The target is a bacterial GIY-YIG domain-containing protein: MQYYVYMLRSLKDNNLYVGISHNPSIRVTQHNAGKTSSTKSRRPFVLIYKELYPSRIEAREREKYLKSYAGSKEKMQILENIGV

The starting nanobody, numbered sequentially along its chain, is: QVQLQESGGGLVQAGGSLRLSCAASGRTSIINSMGWFRKAPGKEREFVAAINLVRDRTYYADSVKGRFAFSRDNAKNTVYLQMNSLKPEDTAVYYCVATDAAIASGDYESYFDYWGQGTQVTVSS

Modelled complex:
């Protein structure tokens, strides 16, 4: 069962949000509808990047890495590589 | 919309080599991974090779490791599959595939939204 690690950009604060989901497009709609309390004040968001993993476990390990201090350099490299 | 066009297929004797090409056109800026699948008669489609273009990582099926090599030409939006030491069991229609996601592995055909029409590779004994 495939799972995504996705990255959103807040149009309010220009900062990133990293999450996991079966369907990032639906998940970003839920964030923008105010259905997630932790992101409600930062709306609106745009989906800028997604990575595809064969399992939720692998996606969650990647998510944890990208949220960590050690993953900050790689997040910036990804943004540079996709041109955002 | 992304269009994929394969070329370079043909007939080759066992032990020989072929180089497949796949040219992408249309909205190519959205493509973050590309790859190859193959379909032999009476078998399900199987993964051959793929590349995550964002992280520059390449994946190969075990059956082709050491014999097939993936490469790309970013200026031409083209990827290549160099197939060496070909065997009769490599006979198949080879499909170029692409997706807007950065993949962590290539072995799930459902990952790829864009598919070429295929090119026939026939390896005679």
């Amino acid at each position: 069962m495939q799972y995504y690690v996705y990255m959103l950009r807040s149009l309010k604060d220009n900062n990133l949000y990293v999450g996991i989901s079966h369907n990032p497009s639906i998940r970003v709609t839920q964030h923008n509808a105010g259905k997630t309390s932790s992101t409600k004040s930062r709306r609106p968001f745009v989906l800028i990047y997604k990575e595809l993993y064969p399992s939720r476990i692998e996606a969650r390990e990647r998510e944890k890495y990208l949220k960590s201090y050690a993953g900050s350099k790689e997040k910036m490299q990804i943004l540079e590589n996709i041109g955002v | 919309q992304v269009q994929l066009q394969e070329s370079g297929g043909g007939l080759v004797q066992a032990g020989g080599s072929l180089r497949l090409s796949c040219a992408a056109s249309g909205r190519t800026s959205i493509i973050n991974s590309m790859g190859w699948f193959r379909k032999a008669p009476g078998k399900e489609r199987e993964f051959v090779a793929a590349i995550n273009l964002v992280r520059d990582r390449t994946y190969y099926a075990d059956s082709v490791k050491g014999r097939f090599a993936f490469s790309r030409d970013n200026a031409k939006n083209t990827v290549y599959l160099q197939m060496n030491s070909l065997k009769p069991e490599d006979t198949a229609v080879y499909y170029c595939v692409a997706t807007d996601a950065a993949i962590a592995s290539g072995d799930y055909e459902s990952y790829f939204d864009y598919w070429g029409q295929g090119t026939q590779v026939t390896v005679s004994s």

All structures and outcomes here are computed predictions, plausible but untested by experiment.

Is the nanobody predicted to bind more strongly with glutamate in place of Ile103 and methionine in place of Ser105? No, it appears to bind far more weakly. In the binder's CDR3 loop, Ile103 only grazes the target's Leu52, and Ser105 has no lasting partner. The variant finds no reliable pose, and such sparse contacts do not explain why.

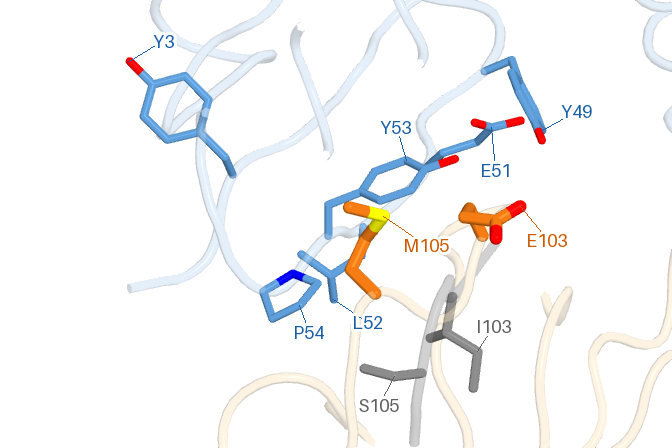
Glu103 and Met105, laid onto the earlier pose near the target's Leu52 and Tyr53, with old side chains gray, new ones orange and target residues blue. Each close-up shows one of several predicted models, with close polar atoms joined by dashes; some don't hold up in repeat predictions, and the text doesn't count them.

Would tyrosine in place of Ala101, with tryptophan in place of Tyr108, hurt binding? Yes, it is predicted to hurt badly. Ala101 rests against the target's Tyr4 and Lys50, while Tyr108 brushes its Pro54. The model cannot place the variant with confidence. A ring may be too large for the alanine's space, though either replacement could be responsible.

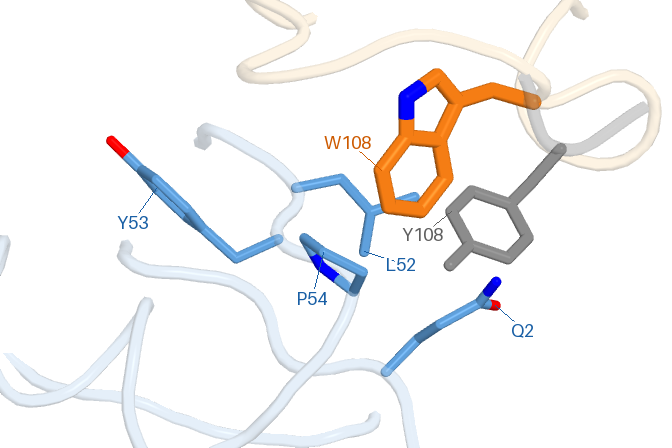
Tryptophan in place of Tyr108, with the target's Leu52, Tyr53 and Pro54.

Do tyrosine in place of Asp100 and serine in place of Ala102 weaken or strengthen the grip? They weaken it greatly in the prediction. Asp100 forms a salt bridge with the target's Lys50, which uncharged tyrosine cannot do. Ala102 packs against the target's Tyr49 and Glu51 and makes backbone hydrogen bonds to Lys50 and Leu52, running along a target strand. With both replaced, no dependable pose emerges.

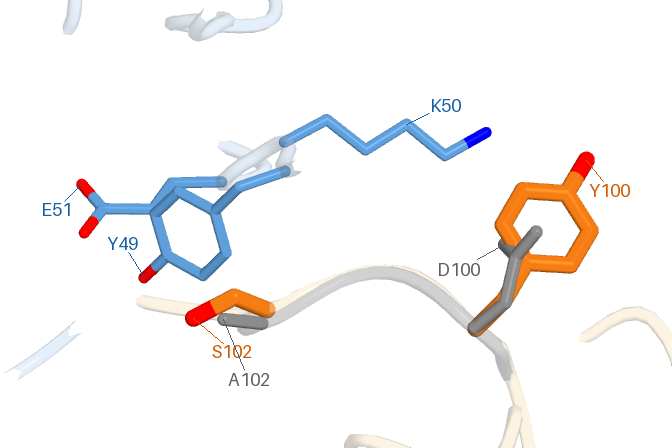
Tyr100 and Ser102, laid onto the earlier pose beside the target's Tyr49, Lys50 and Glu51.

Are serine in place of Ala104, asparagine in place of Tyr108 and tryptophan in place of Tyr111 likely to harm binding? No, they are predicted to help greatly, and all three enter the baseline, the best design so far. Ser104 keeps alanine's backbone bond to the target's Leu52 and its packing on Tyr53, and adds a hydroxyl bond to the Leu52 backbone. Tyr111 lay against the target's Gln2 and Leu52; the broader tryptophan covers Leu52, Tyr53 and Pro54 and hydrogen-bonds to Gln2. The additions plausibly outweigh the loss of the binder's Ser110 bond to Gln2 and of Tyr108's light touch on Pro54.

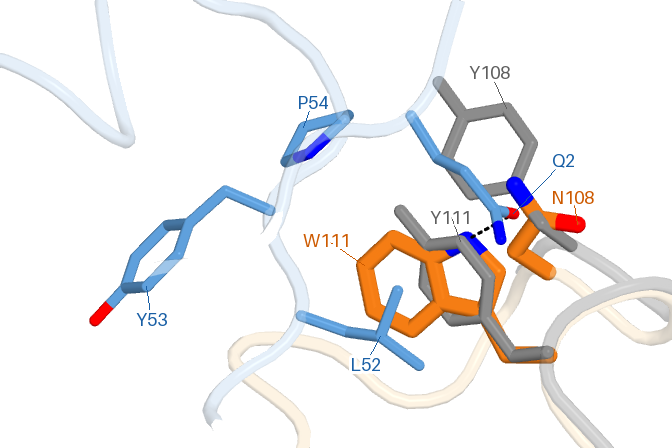
Trp111 and Asn108, with the target's Gln2, Leu52, Tyr53 and Pro54.

How should a variant with glutamate in place of Asp100 and tyrosine in place of Trp111 rank? Far below the baseline in predicted binding. The longer acid scarcely meets the target's Lys50, and the salt bridge is gone. Tyrosine packs on the target's Gln2 and Leu52 but gives up Tyr53, Pro54 and the hydrogen bond. The binder's Ala101 also loses a contact with Leu52, so the damage may have several sources.

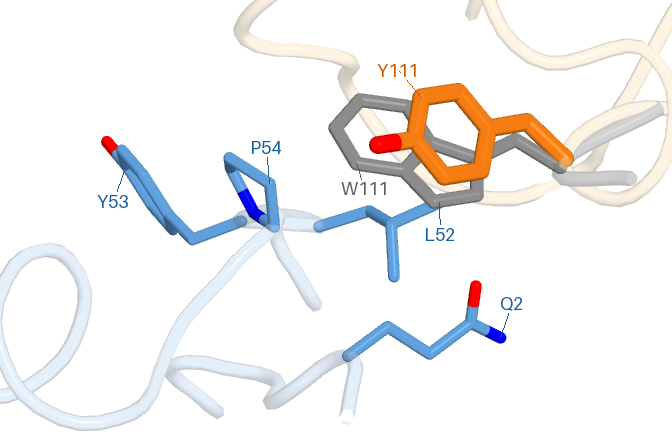
Tyrosine in place of Trp111, with the target's Gln2, Leu52, Tyr53 and Pro54.

Do leucine in place of Arg55, aspartate in place of Ser104 and phenylalanine in place of Trp111 make a stronger binder? No, a far weaker one is predicted. Arg55, in CDR2, forms a salt bridge with the target's Glu74, despite the like charge of its nearby Arg62; leucine merely skims that surface. Asp104 stays against the target's Tyr53 but loses both bonds to Leu52. Phe111 retains the packing without the hydrogen bond to the target's Gln2. The binder's Arg57 and Ser110 pick up Glu74 and Gln2, apparently without making up the loss.

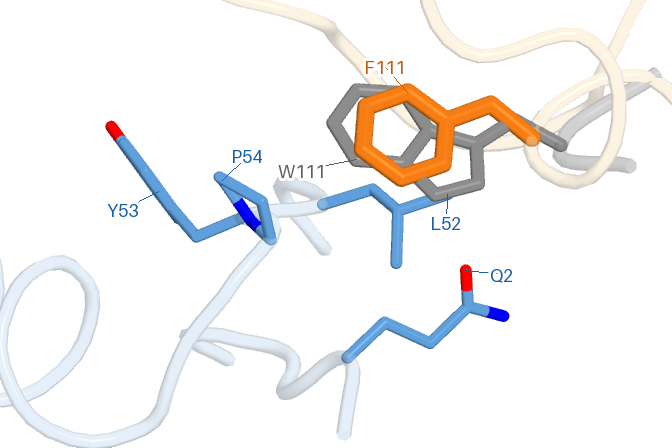
Phenylalanine in place of Trp111, with the target's Gln2, Leu52, Tyr53 and Pro54.

Is binding predicted to be stronger with lysine in place of Arg55 and tyrosine in place of Asp100? No, it appears far weaker. The old residues form salt bridges with the target's Glu74 and Lys50, respectively, and the variant's position is uncertain. Lysine preserves its charge, so suspicion falls more on the missing acid.

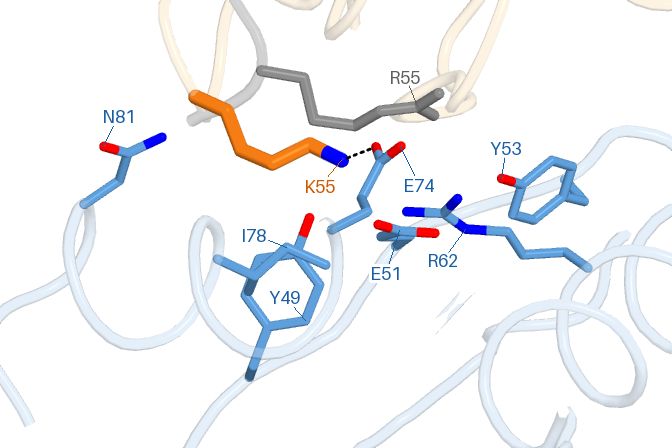
Lysine in place of Arg55, with the target's Arg62, Glu74 and Ile78.

Would lysine in place of Arg55 hurt if paired with glutamate in place of Asp100? Yes, it is predicted to hurt, though less severely. Both salt bridges, to the target's Glu74 and Lys50, survive, so the contacts do not explain the decline. The milder result suggests that an acid at binder position 100 matters, and side-chain length and shape may matter too.

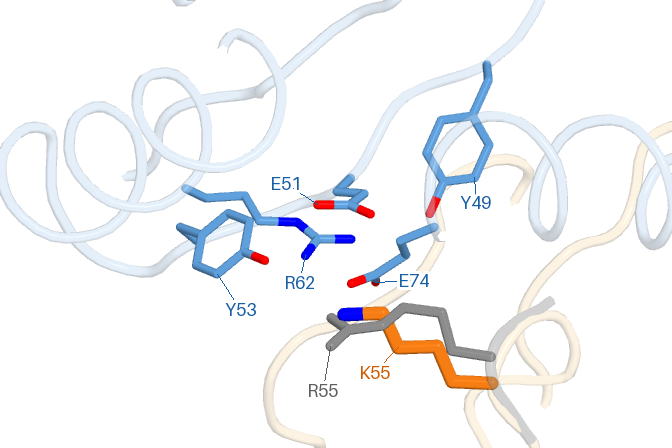
Lysine in place of Arg55, with the target's Arg62 and Glu74.

What happens to the grip with lysine in place of Arg55, threonine in place of Ala101 and phenylalanine in place of Trp111? It is expected to weaken sharply. No convincing pose remains. Branched threonine may crowd the target's Lys50 and Leu52, where alanine sits, and phenylalanine cannot donate tryptophan's hydrogen bond to Gln2. Lysine may also hold the target's Glu74 less well than arginine.

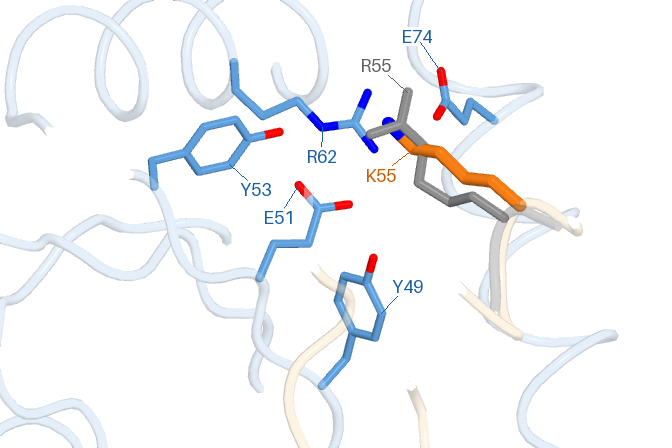
Lysine in place of Arg55, with the target's Tyr53, Arg62 and Glu74.

Are isoleucine in place of Arg57 and tyrosine in place of Asn108 likely to be harmful? No, they are likely beneficial, and both join the baseline. Neither arginine nor isoleucine at binder position 57 holds a steady contact. Asn108 has none either, but the restored tyrosine packs on the target's Pro54. Aromatic rings sit well against proline, which may explain the gain, although the two replacements are not tested apart.

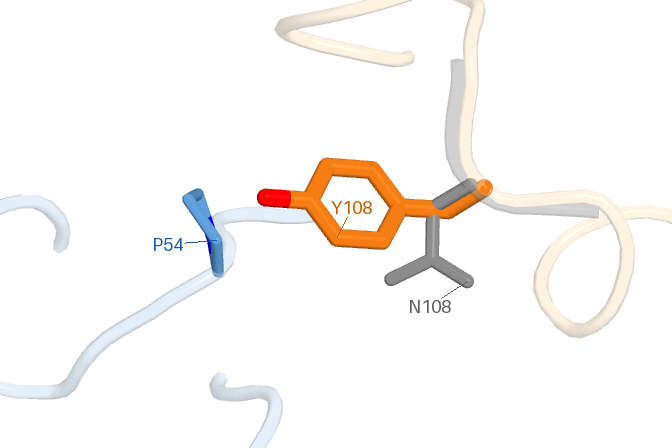
Tyrosine in place of Asn108, with the target's Pro54.

Where should a variant with tryptophan in place of Ala102 and arginine in place of Ser104 rank? Far below the baseline in predicted binding. Both original residues hold their backbones against the target's strand, at Lys50 and Leu52. Such close pairing probably leaves little room for large side chains, and the model settles on no clear arrangement.

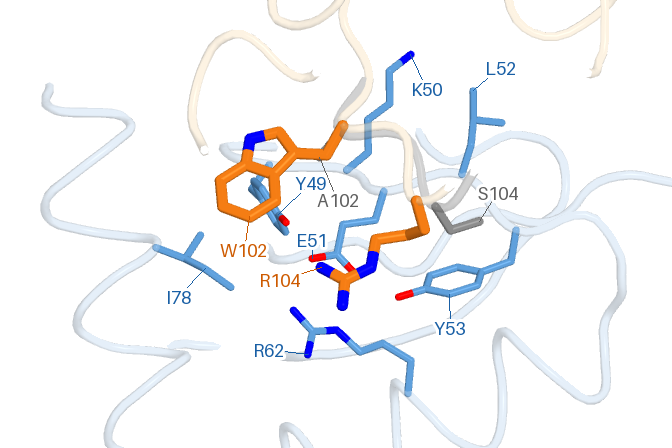
Trp102 and Arg104, with the target's strand from Tyr49 to Tyr53.

Do leucine in place of Ala101, methionine in place of Ile103 and glutamine in place of Ser104 give a stronger binder? No, the model predicts a far weaker one. All three original residues touch the target's Leu52, Ile103 only lightly, and the variant cannot be placed reliably. Added bulk at binder positions 101 and 104 may push the loop off the strand.

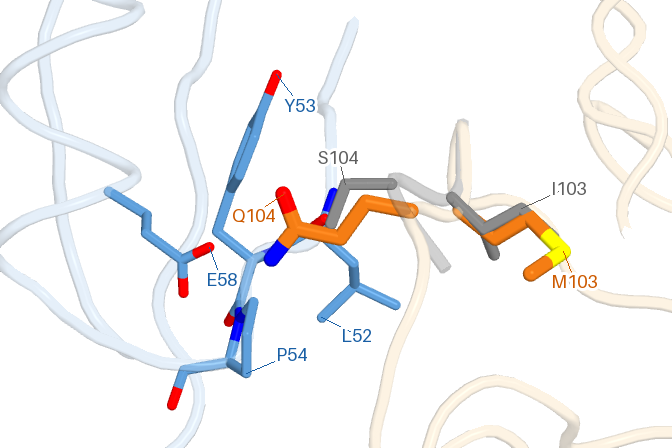
Gln104 and Met103, laid onto the earlier pose near the target's Leu52, Tyr53 and Pro54.

Is stronger binding predicted with glycine in place of Ser104 and tyrosines in place of Asp107 and Trp111? No, it appears much weaker. Glycine keeps the backbone bond to the target's Leu52 but loses the hydroxyl bond and the packing on Tyr53. Tyr111 again covers only the target's Gln2 and Leu52. Binder position 107 has no steady partner either way, and a new bond from the binder's Ser105 to the target's Glu58 seems insufficient compensation.

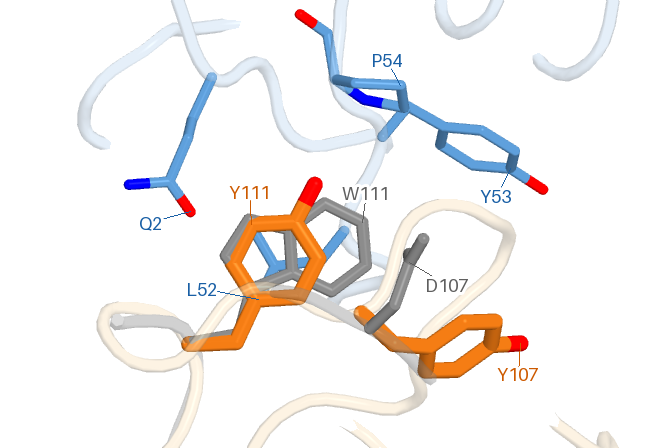
Tyr111 and Tyr107, with the target's Gln2, Leu52, Tyr53 and Pro54.

Would serine in place of Ala102, valine in place of Ile103 and glycine in place of Ser104 hurt? Yes, they are predicted to hurt. Ser102 keeps alanine's contacts and adds a hydrogen bond to the target's Tyr49, Val103 grazes Leu52 as isoleucine does, and the binder's Arg55 gains a bond to Tyr53. Glycine again forfeits serine's side-chain contacts, a plausible cause. The smaller drop than in the previous trial fits with Trp111 being retained.

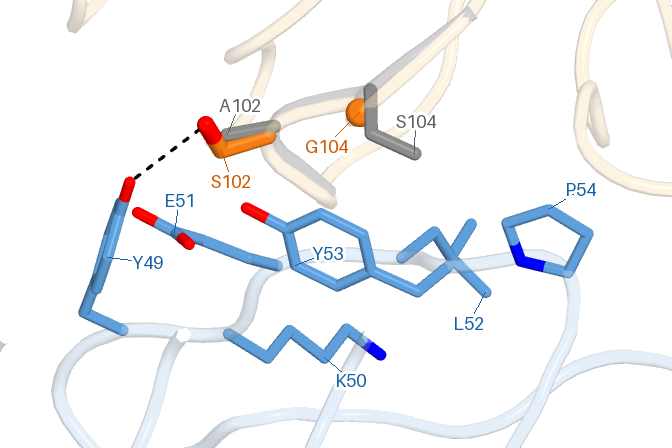
Ser102 and Gly104, with the target's strand from Tyr49 to Tyr53.

Do aspartate in place of Asn32 and leucine in place of Ala102 loosen or tighten the grip? They loosen it greatly in the model. Asn32, in CDR1, brushes the target's Tyr49, and aspartate loses that touch. Leu102 keeps alanine's packing and backbone bonds, but the binder's Val54 comes away from Tyr49. The larger leucine may disturb its neighbours, though the new charge could also contribute.

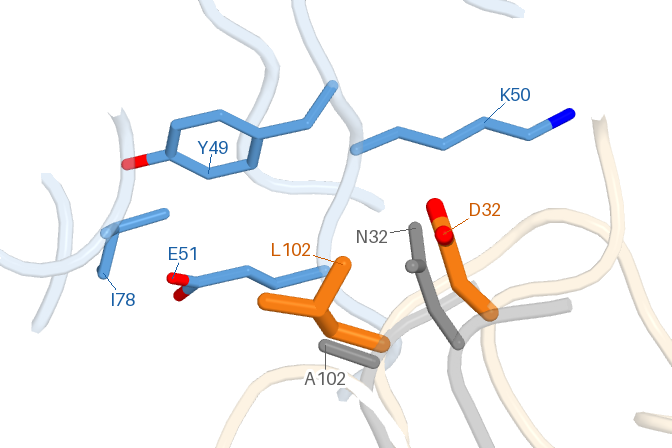
Leu102 and Asp32, with the target's Tyr49, Glu51 and Ile78.

Are lysine in place of Asn32 and glutamate in place of Asp107 likely to do harm? No, they likely improve binding, and both pass into the baseline. Where asparagine only skims the target's Tyr49, lysine packs on its Ile82, presumably using its long hydrocarbon stem. Neither acid at binder position 107 makes a lasting contact, so lysine offers the visible explanation, without being isolated as the cause.

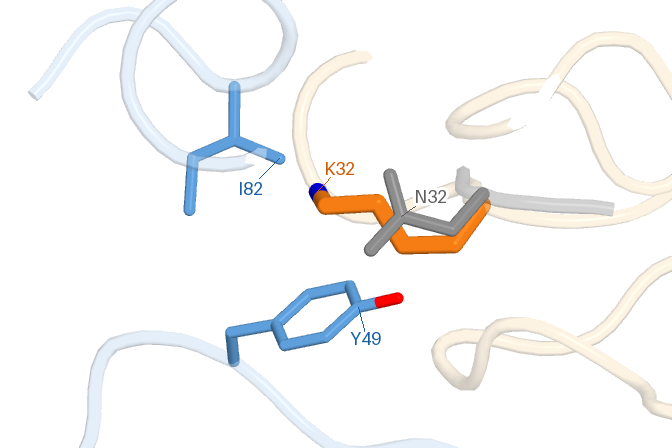
Lysine in place of Asn32, with the target's Tyr49 and Ile82.

How should a variant with methionine in place of Ala102 and lysine in place of Ser104 rank? Far below the baseline in predicted binding. Long side chains replace the small ones that pair with the target's Lys50 and Leu52, and no trustworthy pose results. Crowding along the strand is again a reasonable inference.

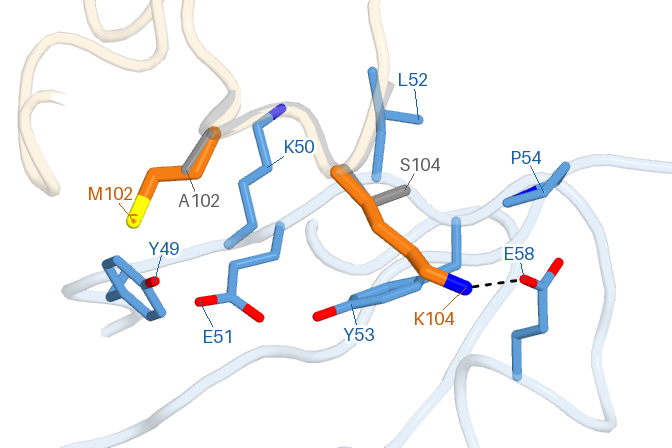
Met102 and Lys104, with the target's strand from Tyr49 to Tyr53.

The best design carries Lys32, Ile57, Ser104, Glu107 and Trp111, with its original Tyr108 restored. It has a confidently modelled interface and is predicted to bind far better than the start: QVQLQESGGGLVQAGGSLRLSCAASGRTSIIKSMGWFRKAPGKEREFVAAINLVRDITYYADSVKGRFAFSRDNAKNTVYLQMNSLKPEDTAVYYCVATDAAISSGEYESWFDYWGQGTQVTVSS

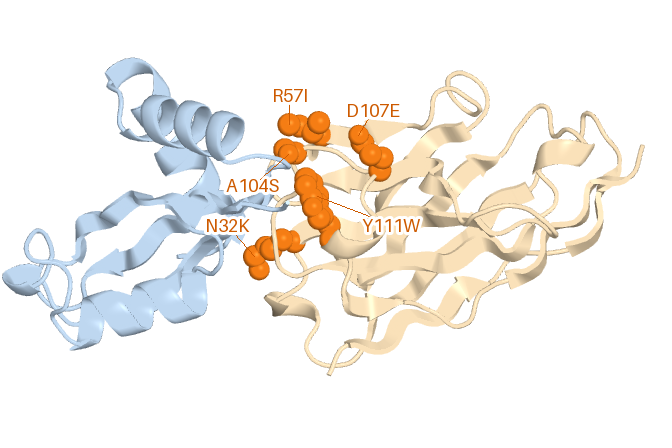
The final complex, with the target pale blue, the binder pale orange and side chains that differ from the start as orange spheres.

What does this target want from a binder? The predictions favor a CDR3 that pairs backbone to backbone with the target's Lys50 and Leu52, using small side chains: alanine at binder positions 101 and 102, and serine at 104 for its extra hydrogen bond. They favor aromatic cover beside that strand, with Trp111 over the target's Gln2, Leu52, Tyr53 and Pro54, and Tyr108 against Pro54. The binder's Asp100 and Arg55 supply salt bridges to the target's Lys50 and Glu74. Its Val54 packs on the target's Tyr49, Ile78 and Ile82 and makes a backbone hydrogen bond with Asn81, while its Lys32 adds packing on Ile82.

The predictions disfavor bulk at binder positions 101, 102 and 104, glycine at 104, smaller rings at 111, and replacing either salt-bridging residue, even with the same charge. Since every trial combines replacements, these preferences are inferred from recurring patterns.